# Designing a minibinder for a Bacteroidota DUF6970 domain-containing protein

Target sequence: MLKFAQLLIVFTALASCKTQQYAVKVPDCIDDEIRRIQAEAPAKPPLEVWQWKVGEEVFYYITAPCCDQFTTLMNSNCERVCAPDGGFTGQGDGNCPPGIDQAEKTLVWKDER

Starting binder: NIYELEQFLDFLRYIIDILEYYYYQAKAQGGAGSAAVQYYRQLARIVQRIYKKYHKRFMKLKREQKKKEKQQ

Co-folded model of the target and the binder:
């Protein structure tokens, strides 16, 4: 009697405690941001998070849901650095660091919902 | 100098903000496909290209200034 109930509780707990795995290691604040996005209704188009490397510097790029909205580039402390693209012109805010156009880009997470 | 460059960037930002205002006014009046919307967007893109060029120059000069201050 208790045997099946105990197995269900353990199995459910293991499924509930799963840590999200990403293609690259990310700061905790980036994982927090992705979990925040997952708690909301899916955007159209679905949001993506990318790691952008410029030499030794590492940034995190988040796409925009639509249209005239700015995209977001963050540093490793999740501080907003610039908008690489988007806005009413589609060209971002012009404040990105030098070399960002040649960043090495790796997908971290894509909203599959 | 760095001060004059910063003032120039602030001026360009101000111009872009004005163009954005007229872009959204035109969009509300005639829709996203109107000639006025495209005109203000195109002008803003030109000013943003100039802004981006001088912003990169400003960041380079700021880094060089920091480097000299550390050398003593």
């Amino acid at each position: 009697m208790l045997k099946f109930a105990q197995l269900l509780i353990v199995f459910t707990a293991l499924a509930s405690c799963k840590t999200q795995q990403y293609a690259v290691k990310v700061p905790d604040c980036i994982d927090d941001e992705i979990r925040r996005i997952q708690a909301e209704a899916p955007a159209k188009p679905p949001l993506e998070v990318w790691q952008w490397k410029v030499g030794e510097e590492v940034f995190y790029y988040i796409t925009a849901p639509c249209c005239d909205q700015f995209t977001t580039l963050m540093n490793s402390n999740c501080e907003r650095v610039c908008a690489p693209d988007g806005g009413f012109t589609g060209q971002g805010d012009g404040n990105c660091p030098p070399g960002i156009d040649q960043a090495e880009k790796t997908l971290v997470w894509k909203d599959e919902r | 100098n760095i001060y004059e460059l910063e003032q120039f960037l602030d001026f360009l930002r101000y111009i872009i903000d004005i163009l954005e205002y007229y872009y959204y006014q035109a969009k509300a009046q005639g829709g996203a496909g109107s000639a006025a919307v495209q005109y203000y967007r195109q002008l803003a893109r030109i000013v943003q290209r100039i802004y981006k060029k001088y912003h990169k120059r400003f960041m380079k000069l700021k880094r060089e200034q920091k480097k000299k201050e550390k050398q003593q």

Every structure and binding effect here is a model's prediction, best read as an informed guess rather than a measurement.

## Around the target's F88 and D68

What do E20M and Y24W do in the binder's first helix?

Result: The modelled interaction gets much weaker. Both original residues rest against the target's F88, and the mutant has no reliable pose. The new side chains may fit poorly around that ring, though either could be responsible.

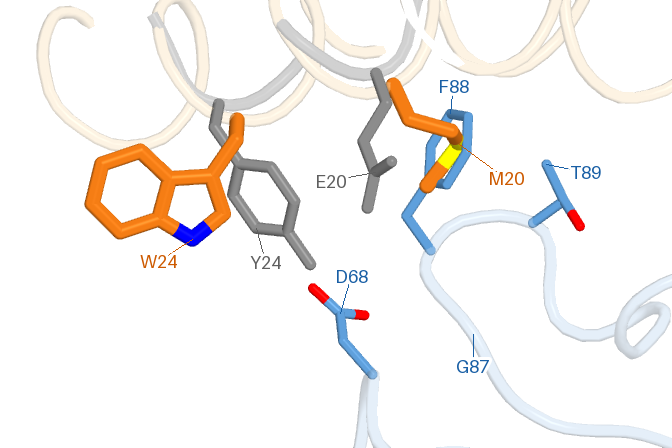
Y24W and E20M laid onto the earlier pose near target D68 and F88, with old side chains gray, new ones orange and target residues blue. Only one of the repeated predictions is pictured each time, with dashes for its possible hydrogen bonds; the text follows the consensus of the predictions, so the two can differ.

How about Y23D with K27A?

Result: The pair is expected to hurt badly. Binder Y23 hydrogen-bonds to target D68 and lies against F88, while binder K27 forms a salt bridge with D68. The mutant docks differently, with D23 pairing with target R36 and A27 finding no steady partner. Bringing negative charge toward D68 while removing positive charge plausibly disfavors the original pose.

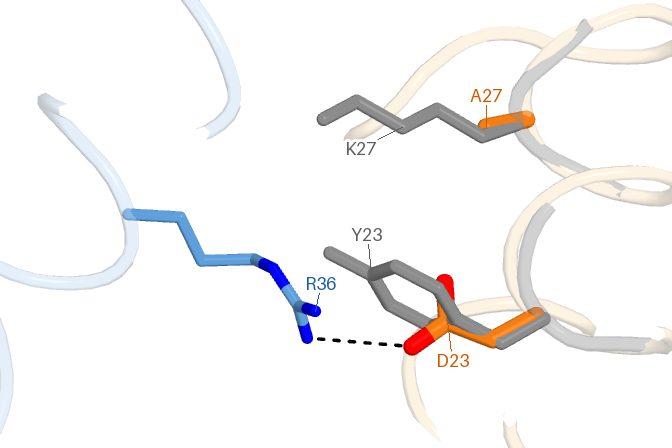
Y23D and K27A with target R36, the old binder laid onto the new pose.

What happens with A44G, Q48K and M59I in the second helix?

Result: Predicted binding drops sharply. In the starting design, A44 touches target F88, Q48 hydrogen-bonds to target T89 and the G92 backbone, and M59 covers target P97 and P98. With all three changed, the model cannot place the binder confidently, and no single substitution can be blamed.

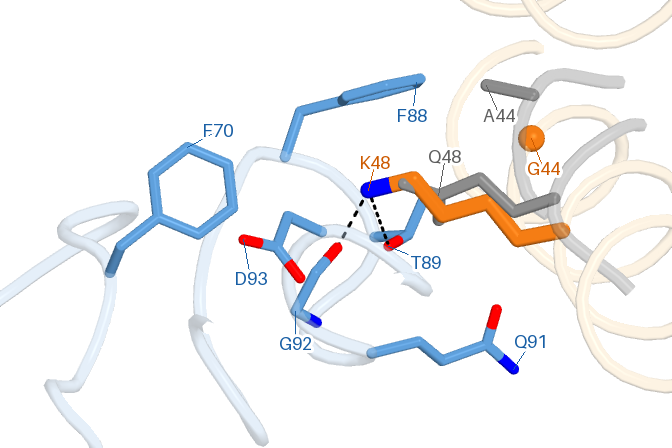
Q48K and A44G near target F88, T89, Q91 and G92.

What about E20Y with H55I?

Result: The modelled interaction is far weaker, with no dependable pose. Binder E20 lies against target F88, while binder H55 touches target N95 and hydrogen-bonds to the G94 backbone. Isoleucine's side chain cannot make that bond, although the bulkier Y20 could also be the trouble.

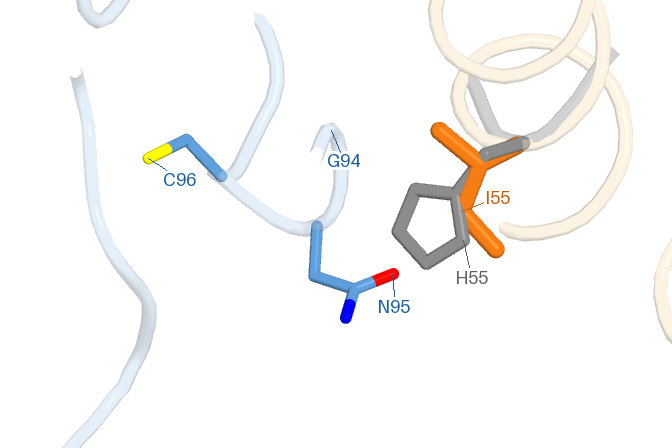
H55I laid onto the earlier pose beside target G94, N95 and C96.

How do Y23H and R63W fare?

Result: They are expected to hurt. Binder H23 still meets target F88, but the hydrogen bond to D68 disappears, as does binder K27's salt bridge. Histidine may be too short to reach D68. In the second helix, R63 only grazes target P98, and W63 makes no lasting contact.

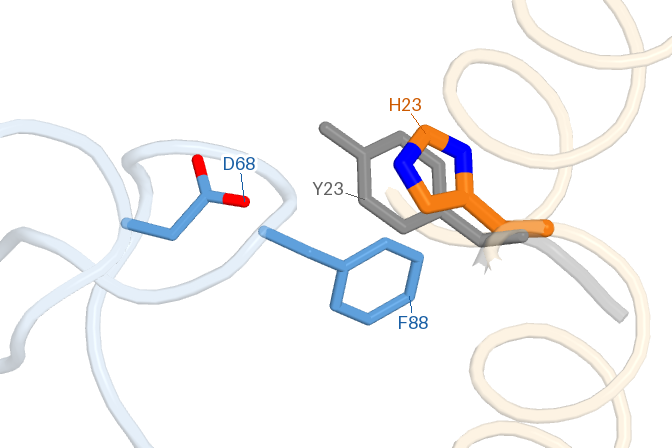
Y23H beside target D68 and F88.

## Facing the target's T89 and Q91

What comes of R45Q together with Q48V?

Result: The modelled interaction gets stronger, and this mutant becomes the working design. Binder Q45 keeps arginine's hydrogen bond to the target's T89 backbone and its packing against T89 and Q91. Binder V48 gives up glutamine's hydrogen bonds and only brushes T89, Q91 and G92. Smaller side chains may suit this loop, but the contacts do not explain the gain or assign it to either substitution.

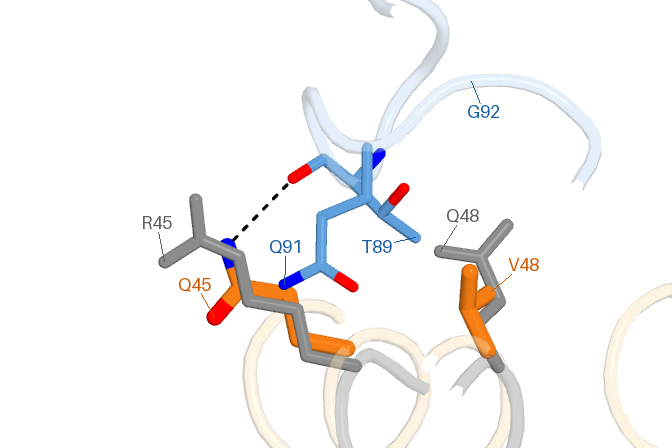
R45Q and Q48V facing target T89, Q91 and G92.

## Along the binder's first helix

Does K27R make a difference?

Result: Predicted binding holds about steady, so K27 stays. Both residues form a salt bridge with target D68, suggesting that the charge matters more than which side chain carries it.

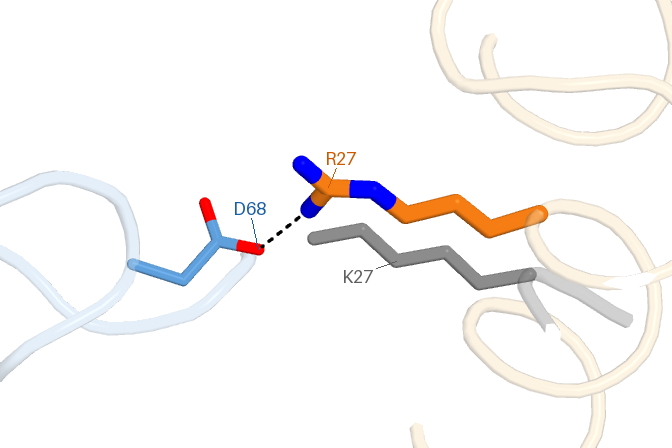
K27R beside target D68.

What does R13S do?

Result: It is expected to hurt severely. In the working design, binder R13 hydrogen-bonds to the target's D93 backbone. Serine is much shorter and uncharged, and the mutant has no reliable pose. Arginine's reach may help steady this version of the interface.

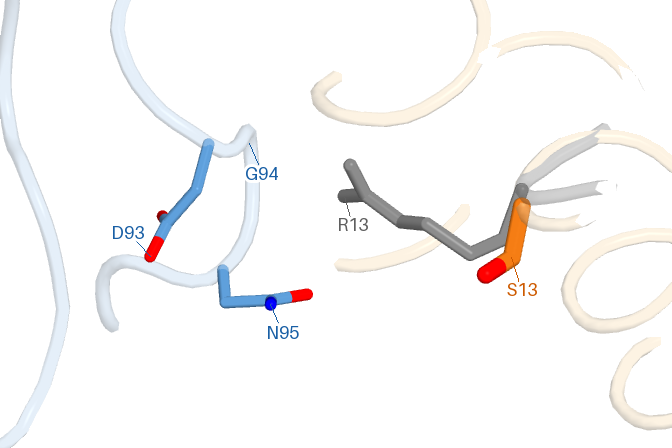
R13S laid onto the earlier pose near target D93, G94 and N95.

How about Y24H with K56W in the second helix?

Result: The modelled interaction is essentially unchanged, and neither substitution is kept. In the working design, Y24 hydrogen-bonds to target D68 and touches F88, whereas H24 scarcely reaches D68. Position 56 trades a salt bridge with target D101 for packing against P98, and binder Y51 stops packing against target N95. Gains and losses may cancel.

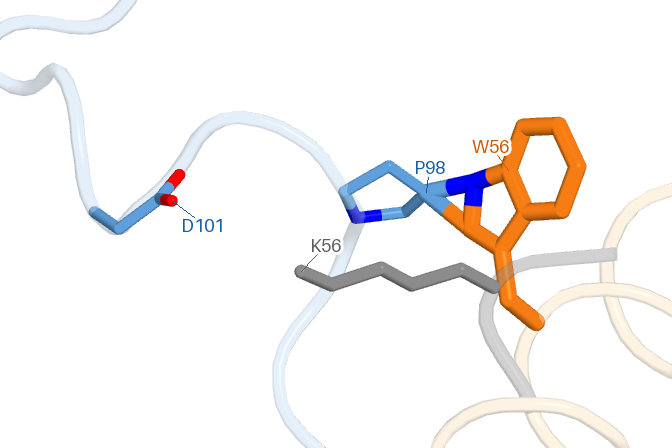
K56W near target P98 and D101.

What happens with R13P and I16R?

Result: Predicted binding falls steeply, leaving no convincing pose. Proline cannot replace R13's bond to the target's D93 backbone and tends to disrupt helices. Arginine puts a charge where binder I16 makes a nonpolar contact with target F88. Either could be enough.

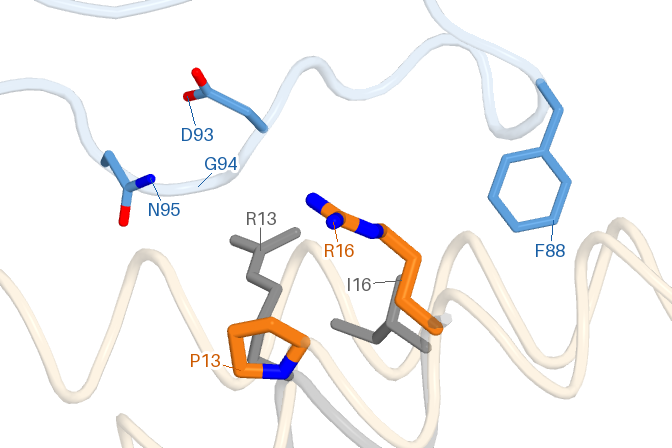
I16R and R13P laid onto the earlier pose near target F88, D93, G94 and N95.

And R13K with I16M?

Result: The modelled interaction gets much weaker. Binder M16 still meets target F88, but K13 loses the D93 backbone bond and only skims N95. Farther away, binder K52 and M59 lose their packing against target Q91 and P98, respectively. Positive charge alone may not replace arginine here, though methionine could share the blame.

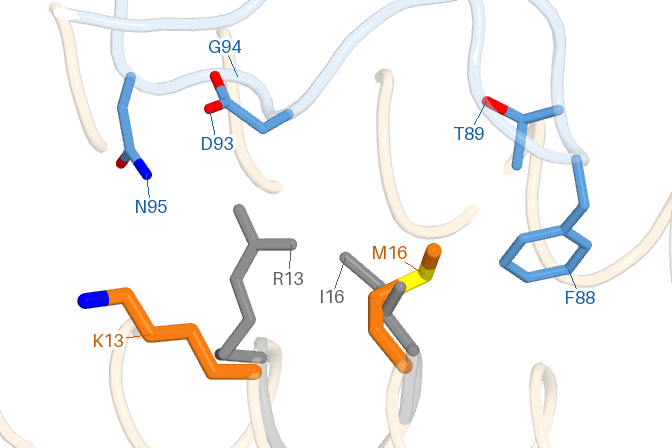
I16M and R13K near target F88, D93 and N95.

## The second helix and the target's T89–P98 loop

What is the effect of Q45N?

Result: It is expected to hurt. Binder N45, one carbon shorter, hydrogen-bonds to target Q91, and binder V48 now packs against Q91 too. However, position 45 loses its own packing and its bond to the target's T89 backbone. Arginine and glutamine both provide these, so length probably matters.

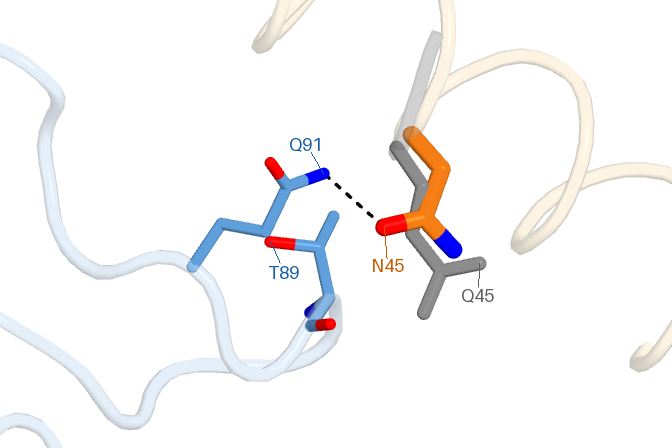
Q45N beside target T89 and Q91.

What about V48N?

Result: Predicted binding is far weaker, and the pose becomes uncertain. Binder V48 touches target T89, Q91 and G92 only lightly, so lost contacts hardly explain this. Polarity alone is an unlikely cause, since glutamine works in the starting design. Asparagine's shape or low helix propensity may be responsible.

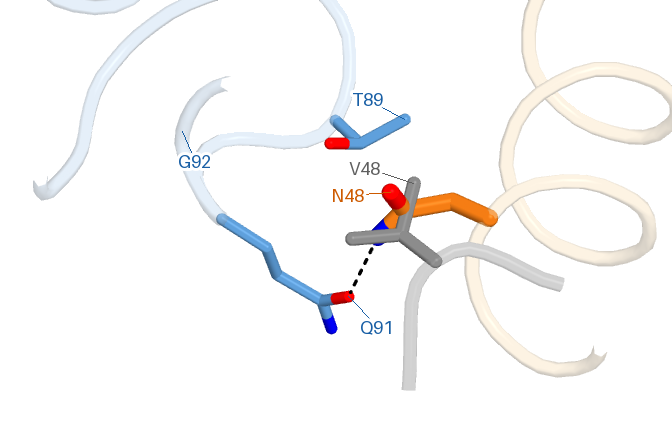
V48N near target T89, Q91 and G92.

How does Y51K fare?

Result: The modelled interaction strengthens, and K51 joins the working design. Binder Y51 lies against target G94 and N95 and hydrogen-bonds to N95. Lysine keeps a bond to N95 and adds one to the D93 backbone, while binder H55 gains one to the N95 backbone. Binder R13 loses its D93 bond, so flexible K51 may be taking over that role.

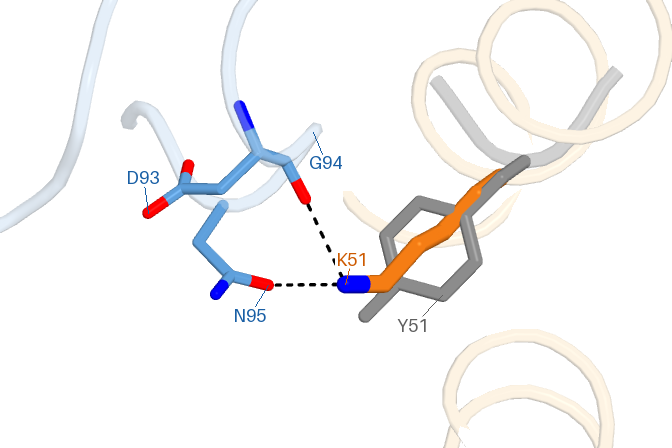
Y51K beside target D93, G94 and N95.

Does R49T change anything?

Result: It is expected to make little difference, and R49 stays. Binder T49 hydrogen-bonds to target Q91, which arginine only grazes. An extra hydrogen bond need not help, perhaps because it replaces bonds to water.

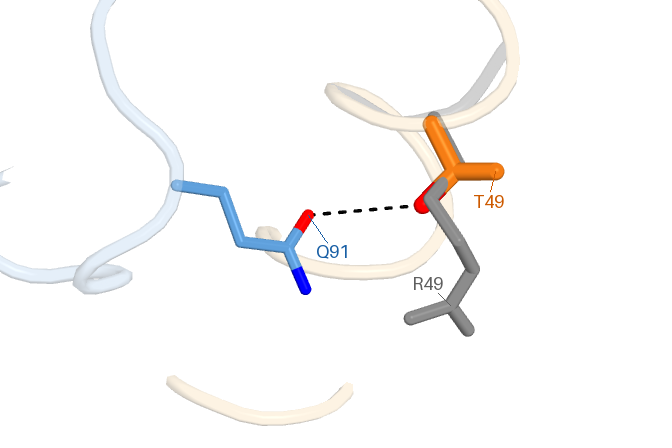
R49T beside target Q91.

What do A44G, K56L and R63Y do together?

Result: They are expected to help, and all three are kept. Binder L56 packs against target P98, a good nonpolar match, where K56 has only faint contact with P98 and D101. Binder G44 makes lighter contact with target F88 than alanine does, and Y63 gives up a salt bridge with target E57 without finding a new partner.

Elsewhere, binder L19, Y23 and R41 gain packing against target F88, D68 and T89, respectively, while Y24 loses its D68 and F88 contacts. The helices may be settling differently, but no substitution can take the credit alone. A44G's presence here also suggests it is not inherently harmful, despite its earlier outing with Q48K and M59I.

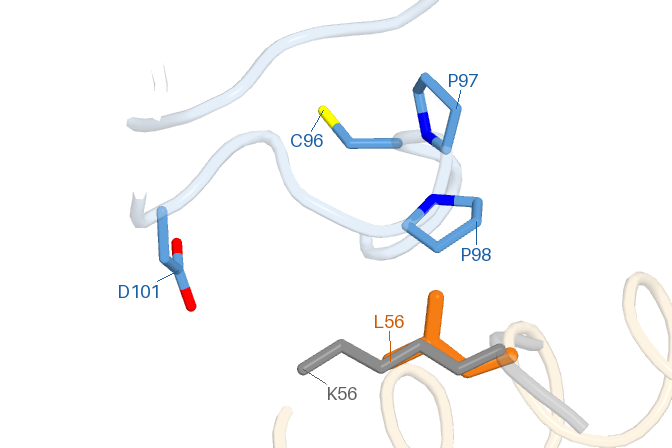
K56L near target P97, P98 and D101.

## What this target wants

The best design overall carries A44G, R45Q, Q48V, Y51K, K56L and R63Y. Its interface is confidently modelled, and its predicted binding is far stronger than the starting binder's.

Final binder: NIYELEQFLDFLRYIIDILEYYYYQAKAQGGAGSAAVQYYRQLGQIVVRIKKKYHLRFMKLKYEQKKKEKQQ

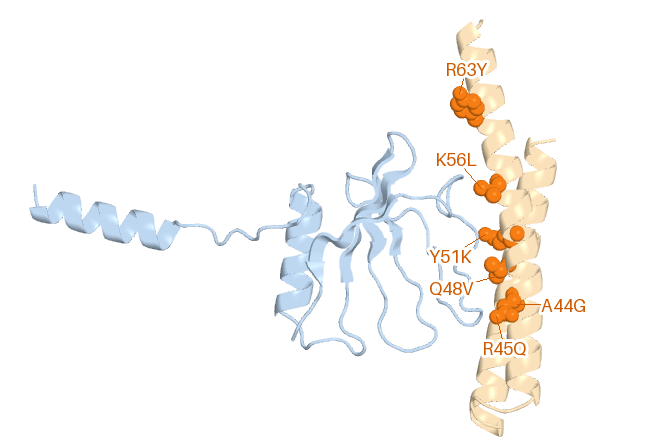
The whole final complex, with the target pale blue, the binder pale orange and side chains that differ from the start as orange spheres.

The predictions favor surrounding target F88 with binder I16, L19, E20 and Y23. At target D68, they favor tyrosine at binder position 23 and a positive charge, lysine or arginine, at 27.

Along the target's T89–N95 stretch, they favor side chains that can hydrogen-bond to the backbone: binder R41, Q45, K51, K52 and H55, with compact V48 against Q91. Target P97 and P98 suit nonpolar partners, here binder M59 and L56.

The modelled results argue against asparagine at binder positions 45 and 48, and against replacing R13, although that was tested only before Y51K. Shortening Y23 or changing I16, E20 or H55 also looks risky, with the caveat that each was tried only alongside another substitution.